User: I'd like to learn what makes an antibody Fv better against the toxin RelE from an unclassified Devosia species. Here are the sequences, numbered sequentially along each chain.
Target, RelE: MIIRWTQTAQRDRDDAIDYLMEESPQAALLVDQRIDDSLPILHHHPYAGRIGRARGTRELIVPDTPYIAVYRVEGQEILILRLVHMARH
Starting design, VH and VL: VH: DVQLVESGGGLVQPGGSRKLSCAASGFTFSKHIMHWVRQAPEKGLEWVAYISTDSNFKYYADTVKGRFTISRDNPKNTLFLQMTSLRSEDTAMYYCAREFKERKTRALLLDVWGAGTTVTVSS VL: DIQLTQSPASLAVSLGQRVTISCRASESVQLFDHIFLQWYQQKPGQPPKLLIYAASNLYSGVPARFSGSGSGTDFSLNIHPVEEDDIAMYFCQQSFTYPWTFGGGTKLEIK

A model of the two together, with the target as the first chain:
């Protein structure tokens, strides 16, 4: 399974990291690393995320962060659609 | 085309107040974290304060905390430093500087500096 | 607060020689592969100019005779070959944690 980020999801991620960097570079880097560490589970377990709020989507909680990756399984691809903060989701 | 121009320096008595301004042009001011950095005569550089893009985060060096206030007016592309209870050790050239976030390295760096404005605190 | 100690405080070299300026941080300015250590050049009567970011990356328009290295707490700025235009103060700076701090500076002169 190949994991791809949509332009919107990449912007969500960049915006989240930029916001955290304004307060704490250390917190921002830790969150960014946890995103990178958590998504590879979808290579072998594409349905590990819960059923998402939007039709045809799933939601993977990024461990030890307040963020959720919203994704869809499309053939042999995992398409990351959004990265959202739990408090705003 | 990117430019920062400080103003509002001058001679002031100990215990006095002064408000510095920094006029920005040639870039989207509201998208950048801004800093004040000062340099006493024949001395090194001292970071003074920063302000986030939306003013929600502000940080100050301990040497100025409680006496200086950083602020910004994004519609007017202007950064400010309100200084109060001025002391002789506050005598310096004051620079405003623009923060740039380098994406690949995640580096935070000061890529554009103004020419500075001098504050002299003298009895 | 992270203190940055530069050495030497000043030096004078002949044109064409190699200069090495050291910067040591009291704590790591690096997390994972991300380094928060910059080098600035300041000529008399001018504001600082960025030379190197993230320890070793040349800022746009900076001559290739400048280079940076280091990790964790120990960093170096190299200039080779030294040219007359390089007469300046040089400062390292960390952006890892607030308050941001600068090294004490190194004055470079030409003999």
């Amino acid at each position: 399974m190949i994991i791809r980020w949509t332009q919107t999801a990449q912007r969500d991620r960049d915006d989240a990291i930029d916001y955290l960097m304004e307060e704490s570079p250390q917190a921002a880097l830790l969150v960014d690393q946890r995103i990178d560490d958590s998504l590879p589970i979808l290579h072998h377990h594409p349905y590990a995320g819960r059923i998402g709020r939007a039709r045809g989507t799933r939601e993977l909680i990024v461990p030890d962060t307040p963020y959720i990756a919203v994704y869809r399984v499309e053939g042999q691809e995992i398409l990351i659609l959004r990265l959202v903060h739990m408090a705003r989701h | 085309d990117v430019q920062l121009v400080e103003s509002g320096g001058g001679l002031v008595q100990p215990g006095g107040s002064r408000k510095l301004s920094c006029a920005a042009s040639g870039f989207t001011f509201s998208k950048h974290i801004m800093h004040w950095v000062r340099q006493a005569p024949e001395k090194g550089l001292e970071w003074v304060a920063y302000i986030s893009t939306d003013s929600n985060f502000k940080y100050y060096a301990d040497t100025v905390k409680g006496r200086f206030t950083i602020s910004r007016d994004n519609p007017k592309n202007t950064l400010f430093l309100q200084m109060t209870s001025l002391r002789s050790e506050d005598t310096a050239m004051y620079y405003c500087a623009r923060e740039f976030k380098e994406r690949k390295t995640r580096a935070l760096l000061l890529d554009v500096w103004g020419a500075g404005t001098t504050v002299t605190v003298s009895s | 607060d992270i203190q940055l100690t530069q050495s030497p405080a000043s030096l004078a070299v002949s044109l064409g020689q190699r200069v090495t300026i050291s910067c040591r941080a009291s704590e790591s300015v690096q997390l994972f592969d991300h380094i928060f250590l910059q080098w600035y050049q300041q000529k008399p009567g001018q504001p600082p100019k960025l030379l190197i970011y993230a320890a070793s990356n040349l800022y746009s328009g900076v001559p290739a005779r400048f280079s940076g290295s280091g990790s964790g707490t120990d960093f170096s700025l190299n200039i080779h070959p030294v040219e007359e235009d390089d007469i300046a103060m040089y400062f390292c700076q960390q952006s890892f944690t607030y308050p941001w701090t600068f090294g004490g500076g190194t004055k470079l002169e030409i003999k």
How does this design sit on the target?

Reply: It covers helical surface that mixes acidic residues with a greasy patch. The heavy chain handles most of the acid. In CDR-H2, H:Tyr50 hydrogen-bonds through its side chain to the backbone of target Glu22, H:Ser52 and H:Thr53 also contact Glu22, and H:Phe57 lies across target Tyr19, Glu22 and Glu23. In CDR-H3, H:Lys101 pairs with target Glu22, H:Arg103 with Asp18 and H:Arg106 with Asp32. The light chain covers the greasy side: L:Leu31, L:Phe32, L:His34 and L:Phe36 gather around target Leu29, and L:Phe96 rests on Gln26. Every structure and outcome here is computed; none of these antibodies has been made or tested, so whether any binds is unknown.

User: Take that design as the template. What does H:S52Y/H:K101L do, with one change in CDR-H2 and one in CDR-H3?

Reply: Predicted affinity decreases, so the template stays. H:Ser52 touches target Glu22 and H:Lys101 forms a salt bridge with it; neither replacement is placed reliably in the model. Leucine carries no charge and cannot remake that salt bridge, a likely part of the loss, though the pair doesn't show how much H:S52Y adds.

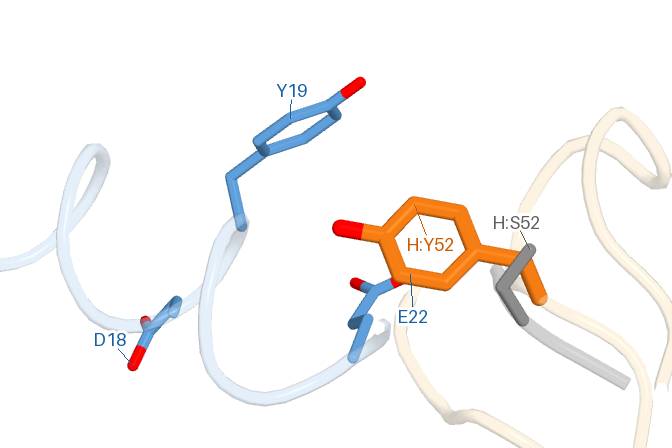
Close-up of H:S52Y laid onto the earlier design's pose, with the old side chain gray, the new one orange, and target Asp18, Tyr19 and Glu22 blue. In every panel, a dashed line is a polar contact in that particular model; the text counts only contacts that most of the models share.

User: And L:T97S/L:Y98K, both in CDR-L3?

Reply: Predicted affinity is essentially unchanged, and the template is kept. L:Thr97 only grazes target Gln26, and serine there makes no lasting contact. L:Tyr98 sits at the fringe of target Glu22 and Glu23, and lysine does the same. With so little contact at either position before the changes, there was probably little to lose.

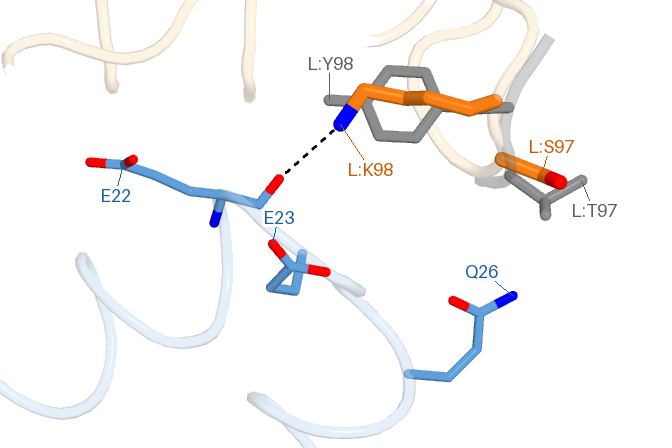
Close-up of L:T97S and L:Y98K, with target Glu22, Glu23 and Gln26.

User: What about H:T53K/H:R103G?

Reply: This variant loses out: predicted affinity decreases, and the template stands. H:Thr53 hydrogen-bonds to target Glu22, while H:Arg103 forms a salt bridge with Asp18. The new contacts can't be read with confidence, but glycine has no side chain with which to pair with an acid, which may account for some of the drop. The effect of H:T53K isn't separated out.

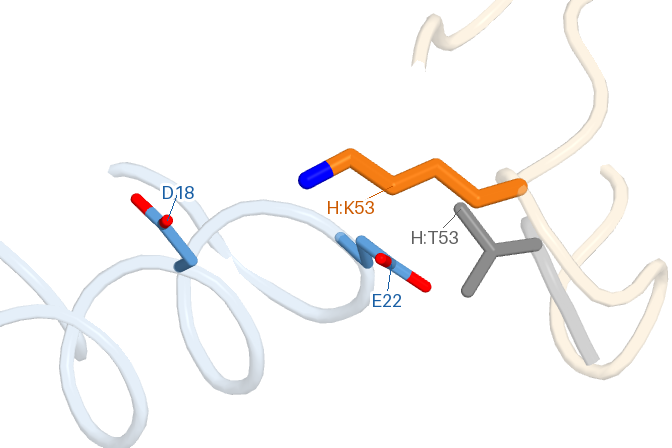
Close-up of H:T53K, with target Asp18 and Glu22.

User: Next is H:S52K/L:L31I, one change in each chain.

Reply: Predicted affinity decreases again, leaving the template in place. H:Ser52 rests on target Glu22, and L:Leu31, in CDR-L1, on Gln26, Leu29 and Leu30. A lysine near a glutamate and an isoleucine for a leucine both look reasonable on paper. The model gives no dependable position for either, so the contacts don't explain the result.

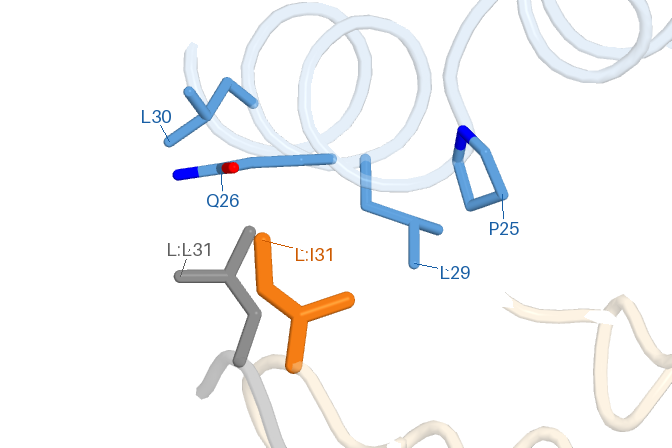
Close-up of L:L31I, with target Pro25, Gln26, Leu29 and Leu30.

User: How does H:F57R/L:F32W fare?

Reply: Its predicted affinity decreases, so it isn't carried forward. H:Phe57 covers target Tyr19, Glu22 and Glu23; L:Phe32 covers Leu29, Leu30 and Gln33. Arginine could in principle pair with the glutamates, but it gives up the aromatic ring, which may matter more here. Neither new side chain is placed reliably, and the two effects can't be told apart.

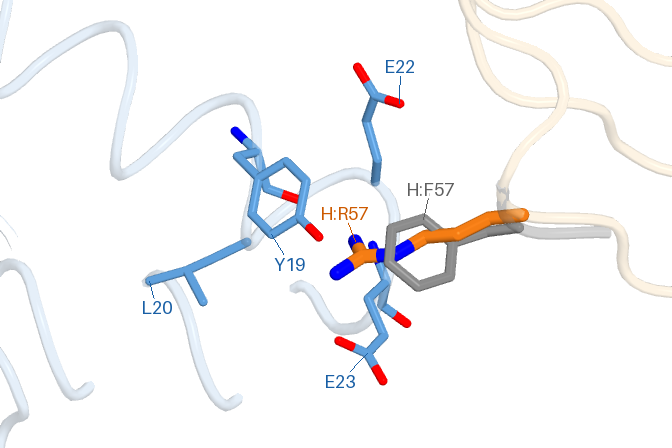
Close-up of H:F57R laid onto the earlier design's pose, with target Tyr19, Leu20, Glu22 and Glu23.

User: Now H:I33M/L:H34F, in CDR-H1 and CDR-L1.

Reply: Predicted affinity increases, and this variant becomes the template. H:Met33 still touches target Glu22, as isoleucine did, and L:Phe34 still rests on Leu29, as histidine did. In addition, the side chain of H:Tyr59 now hydrogen-bonds to the backbone of target Glu23. Phenylalanine is less polar than histidine and probably suits a leucine better, but the gain belongs to the pair.

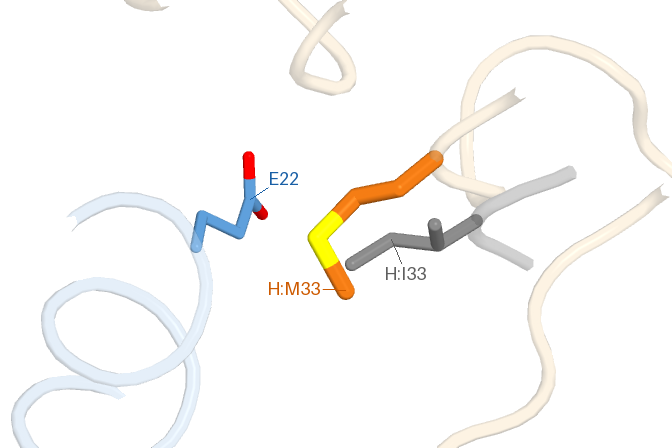
Close-up of H:I33M, with target Glu22.

User: On that new template, what does H:Y59E/L:F32Y do?

Reply: It costs a great deal: predicted affinity decreases sharply, and the template remains. H:Tyr59 had the hydrogen bond to the backbone of target Glu23, and L:Phe32 its contacts with Leu29, Leu30 and Gln33. Neither replacement has a trustworthy pose. A glutamate at 59 adds negative charge beside an acidic stretch, so repulsion is a plausible contributor; the share due to L:F32Y is unknown.

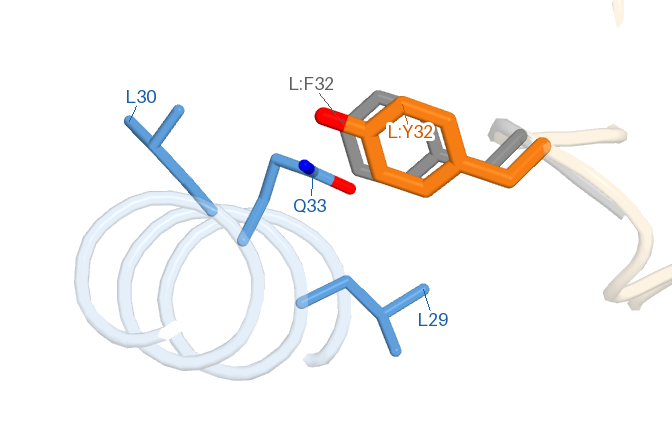
Close-up of L:F32Y, with target Leu29, Leu30 and Gln33.

User: Try H:F57L by itself.

Reply: Predicted affinity decreases sharply, and the template is retained. Because this change stands alone, the loss can be assigned to position 57. Phenylalanine there lies against target Tyr19, Glu22 and Glu23. Leucine is also hydrophobic but lacks the ring, which suggests that greasiness alone isn't enough, although its own contacts aren't resolved.

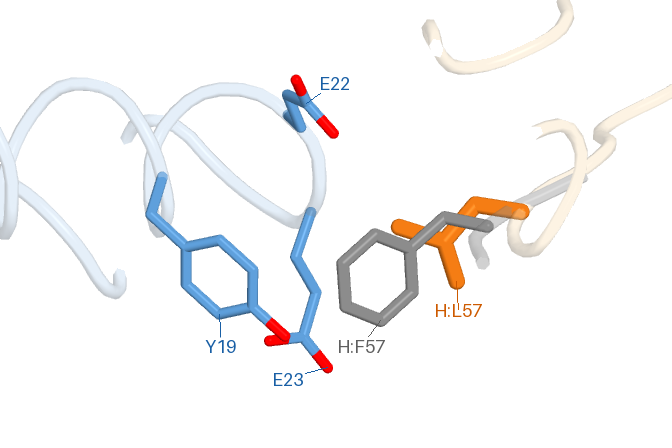
Close-up of H:F57L, with target Tyr19, Glu22 and Glu23.

User: And H:M33Y, also alone?

Reply: Here too predicted affinity decreases sharply, so methionine stays in the template. H:Met33 rests on target Glu22, whereas the tyrosine has no reliable placement. Isoleucine and methionine both keep this contact, so the bulkier, more rigid ring may simply be too large for the spot.

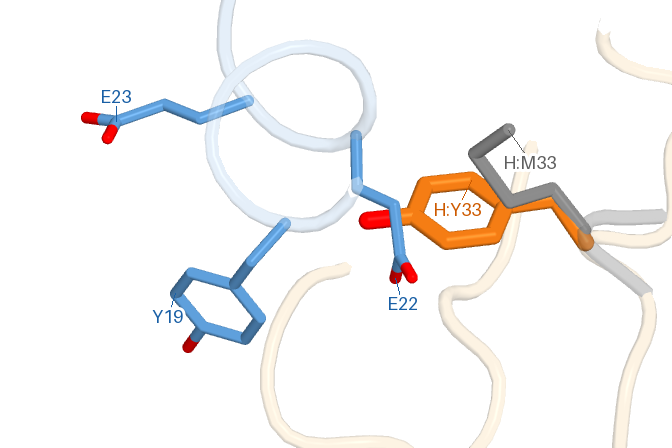
Close-up of H:M33Y laid onto the earlier design's pose, with target Tyr19, Glu22 and Glu23.

User: What if position 57 is cut right back, with H:F57A?

Reply: A sharp decrease in predicted affinity follows, and the template doesn't change. Alanine is far too small to cover target Tyr19, Glu22 and Glu23 as phenylalanine does. Like the leucine variant, this one points to a need for the large aromatic side chain.

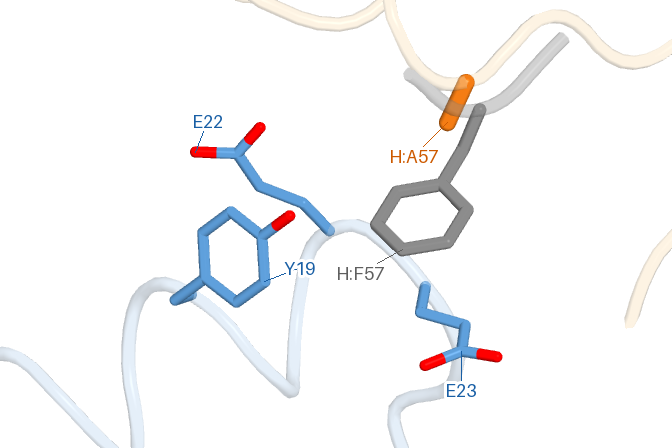
Close-up of H:F57A laid onto the earlier design's pose, with target Tyr19, Glu22 and Glu23.

User: Then L:D33Q/L:F96L, in CDR-L1 and CDR-L3?

Reply: Predicted affinity increases, making this the new template. Position L:33 has no lasting target contact before or after, and L:Leu96 still rests on target Gln26 as phenylalanine did. Elsewhere, H:Lys101 gains a salt bridge with Asp18 and L:Thr97 a contact with Gln26, while L:Leu31 gives up Leu30 and L:Phe36 gives up Met21. Losing a negative charge at L:33 may ease the approach to an acidic surface, but the pair doesn't reveal which change helps.

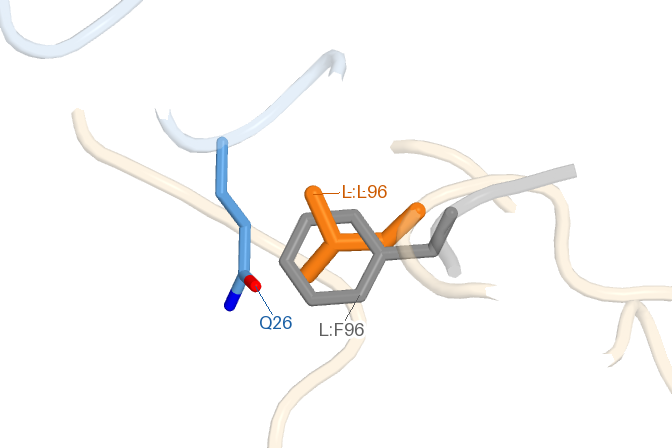
Close-up of L:F96L, with target Gln26.

User: From there, H:D54H/L:F32L?

Reply: Predicted affinity decreases, and the template holds. H:Asp54 sits near target Glu22, an acid beside an acid, yet histidine there finds no steady partner. L:Leu32 keeps Gln33 but loses Leu29 and Leu30, and the backbone hydrogen bond from H:Thr53 to Glu22 disappears. Leucine's smaller side chain probably covers less of the greasy patch, though the drop belongs to both changes.

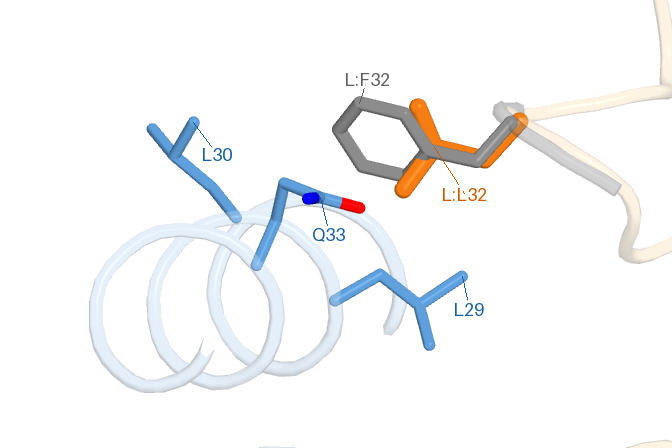
Close-up of L:F32L, with target Leu29, Leu30 and Gln33.

User: What happens with H:Y50R/H:S52T?

Reply: Predicted affinity decreases sharply; the template is untouched. H:Tyr50 uses its side chain to hydrogen-bond to the backbone of target Glu22, and H:Ser52 rests on the same residue. Arginine's positive charge might seem welcome there, but the model settles on no clear pose for either new residue. The contacts don't say why the fall is so large.

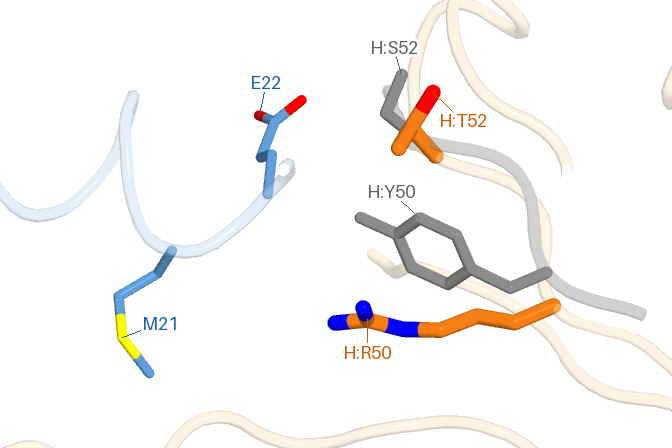
Close-up of H:Y50R and H:S52T, with target Met21 and Glu22.

User: And H:R106D/L:F32Y?

Reply: This one also falls far, with predicted affinity decreasing sharply, and the template stays. H:Arg106 forms a salt bridge with target Asp32 and lies along Leu29. Aspartate reverses the charge, so attraction to Asp32 would likely turn into repulsion. L:Phe32 changes to tyrosine at the same time, and its part can't be separated.

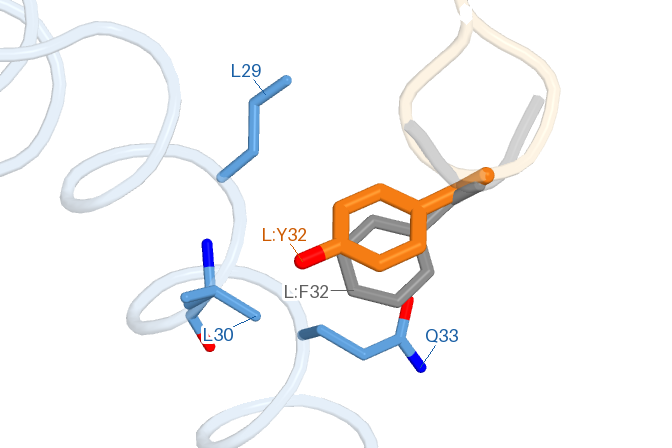
Close-up of L:F32Y laid onto the earlier design's pose, with target Leu29, Leu30 and Gln33.

User: Consider L:F36M, a single change in CDR-L1.

Reply: Predicted affinity increases strongly, and the variant becomes the template. L:Met36 still touches target Leu29, as phenylalanine did. The heavy chain shifts its contacts: H:Lys101 trades its salt bridge with Asp18 for a side-chain hydrogen bond to that residue's backbone and closer packing, H:Arg103 gains Asp14, and H:Phe57 loses Tyr19. Methionine is hydrophobic but more flexible than phenylalanine, which may let the surroundings settle better; the contacts alone don't account for so large a gain.

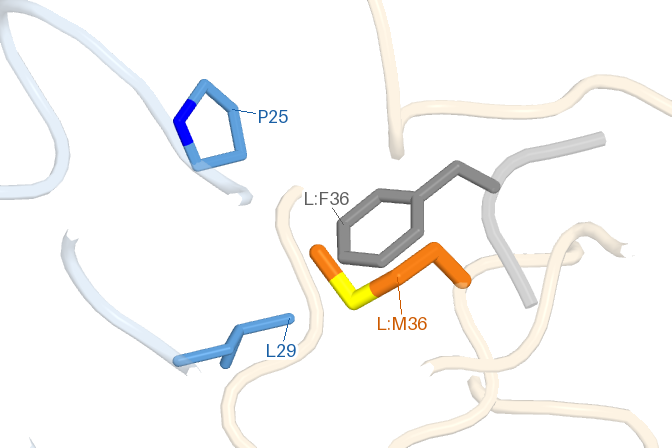
Close-up of L:F36M, with target Pro25 and Leu29.

User: With that as the template, what about H:T53I/H:K101R?

Reply: Predicted affinity barely moves, so the template is kept. H:Ile53 still rests on target Glu22 but drops both hydrogen bonds that threonine makes to it, one from the backbone and one from the side chain. H:Arg101 reproduces lysine's contacts with Asp18, as might be expected from a side chain of the same charge.

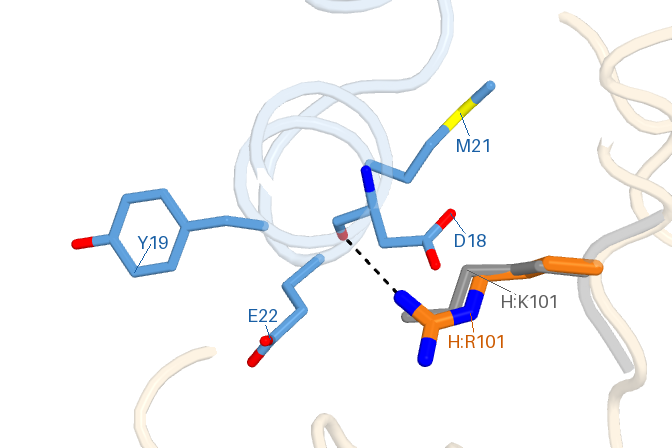
Close-up of H:K101R, with target Asp18, Tyr19, Met21 and Glu22.

User: And H:T53V on its own?

Reply: No real change in predicted affinity, and the template stands. Valine cannot replace threonine's side-chain hydrogen bond, and it only skims target Glu22. That bond therefore seems to contribute little to the prediction.

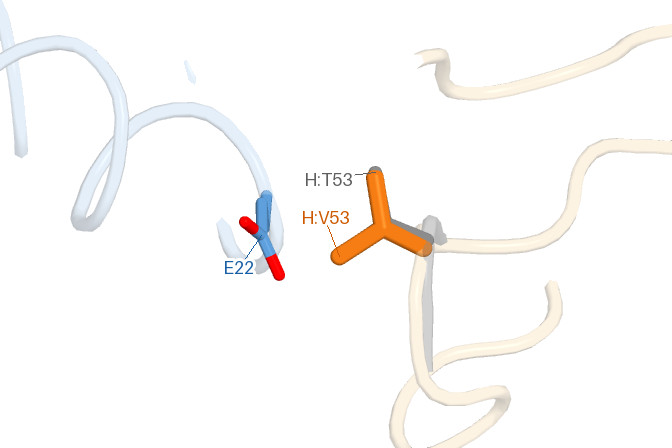
Close-up of H:T53V, with target Glu22.

User: Which design comes out best, then, and what does this target want from a binder?

Reply: The best is the template that arose with L:F36M. It carries H:I33M, L:D33Q, L:H34F, L:F36M and L:F96L, and its predicted affinity is far above the starting design's.
Final design, VH and VL: VH: DVQLVESGGGLVQPGGSRKLSCAASGFTFSKHMMHWVRQAPEKGLEWVAYISTDSNFKYYADTVKGRFTISRDNPKNTLFLQMTSLRSEDTAMYYCAREFKERKTRALLLDVWGAGTTVTVSS VL: DIQLTQSPASLAVSLGQRVTISCRASESVQLFQFIMLQWYQQKPGQPPKLLIYAASNLYSGVPARFSGSGSGTDFSLNIHPVEEDDIAMYFCQQSLTYPWTFGGGTKLEIK

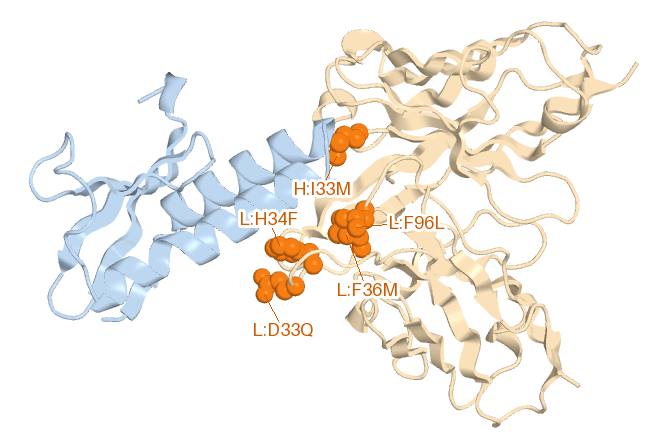
The whole final complex, with the target pale blue, the binder pale orange, and the side chains that differ from the start shown as orange spheres.

Reply: The predictions favor a heavy chain that brings positive charge to the acidic helices. In the final model, H:Arg103 pairs with target Asp15 and Asp18, H:Arg106 pairs with Asp14 and Asp32, and H:Lys101 holds Asp18. Arginine also serves at 101. Losing charge at 101 or 103, or reversing it at 106, goes with weaker predictions, always alongside a second change.

The clearest single requirement is phenylalanine at H:57, over target Glu22 and Glu23: leucine and alanine each fail badly alone. H:33 favors a slim hydrophobic side chain and disfavors tyrosine. Tyrosines at H:50 and H:59 reach the target's backbone and are best kept, though both were changed only in pairs. H:53 is forgiving, accepting valine alone.

On the light chain, the predictions favor hydrophobic side chains around target Leu29: phenylalanine at L:34 and, most clearly, methionine at L:36. Phenylalanine at L:32 looks worth keeping, since every variant that replaces it does worse, but always with a partner change. Leucine suits L:96 against Gln26. Above all, avoid adding negative charge where the target is already acidic, and don't assume that a positive charge helps everywhere near Glu22.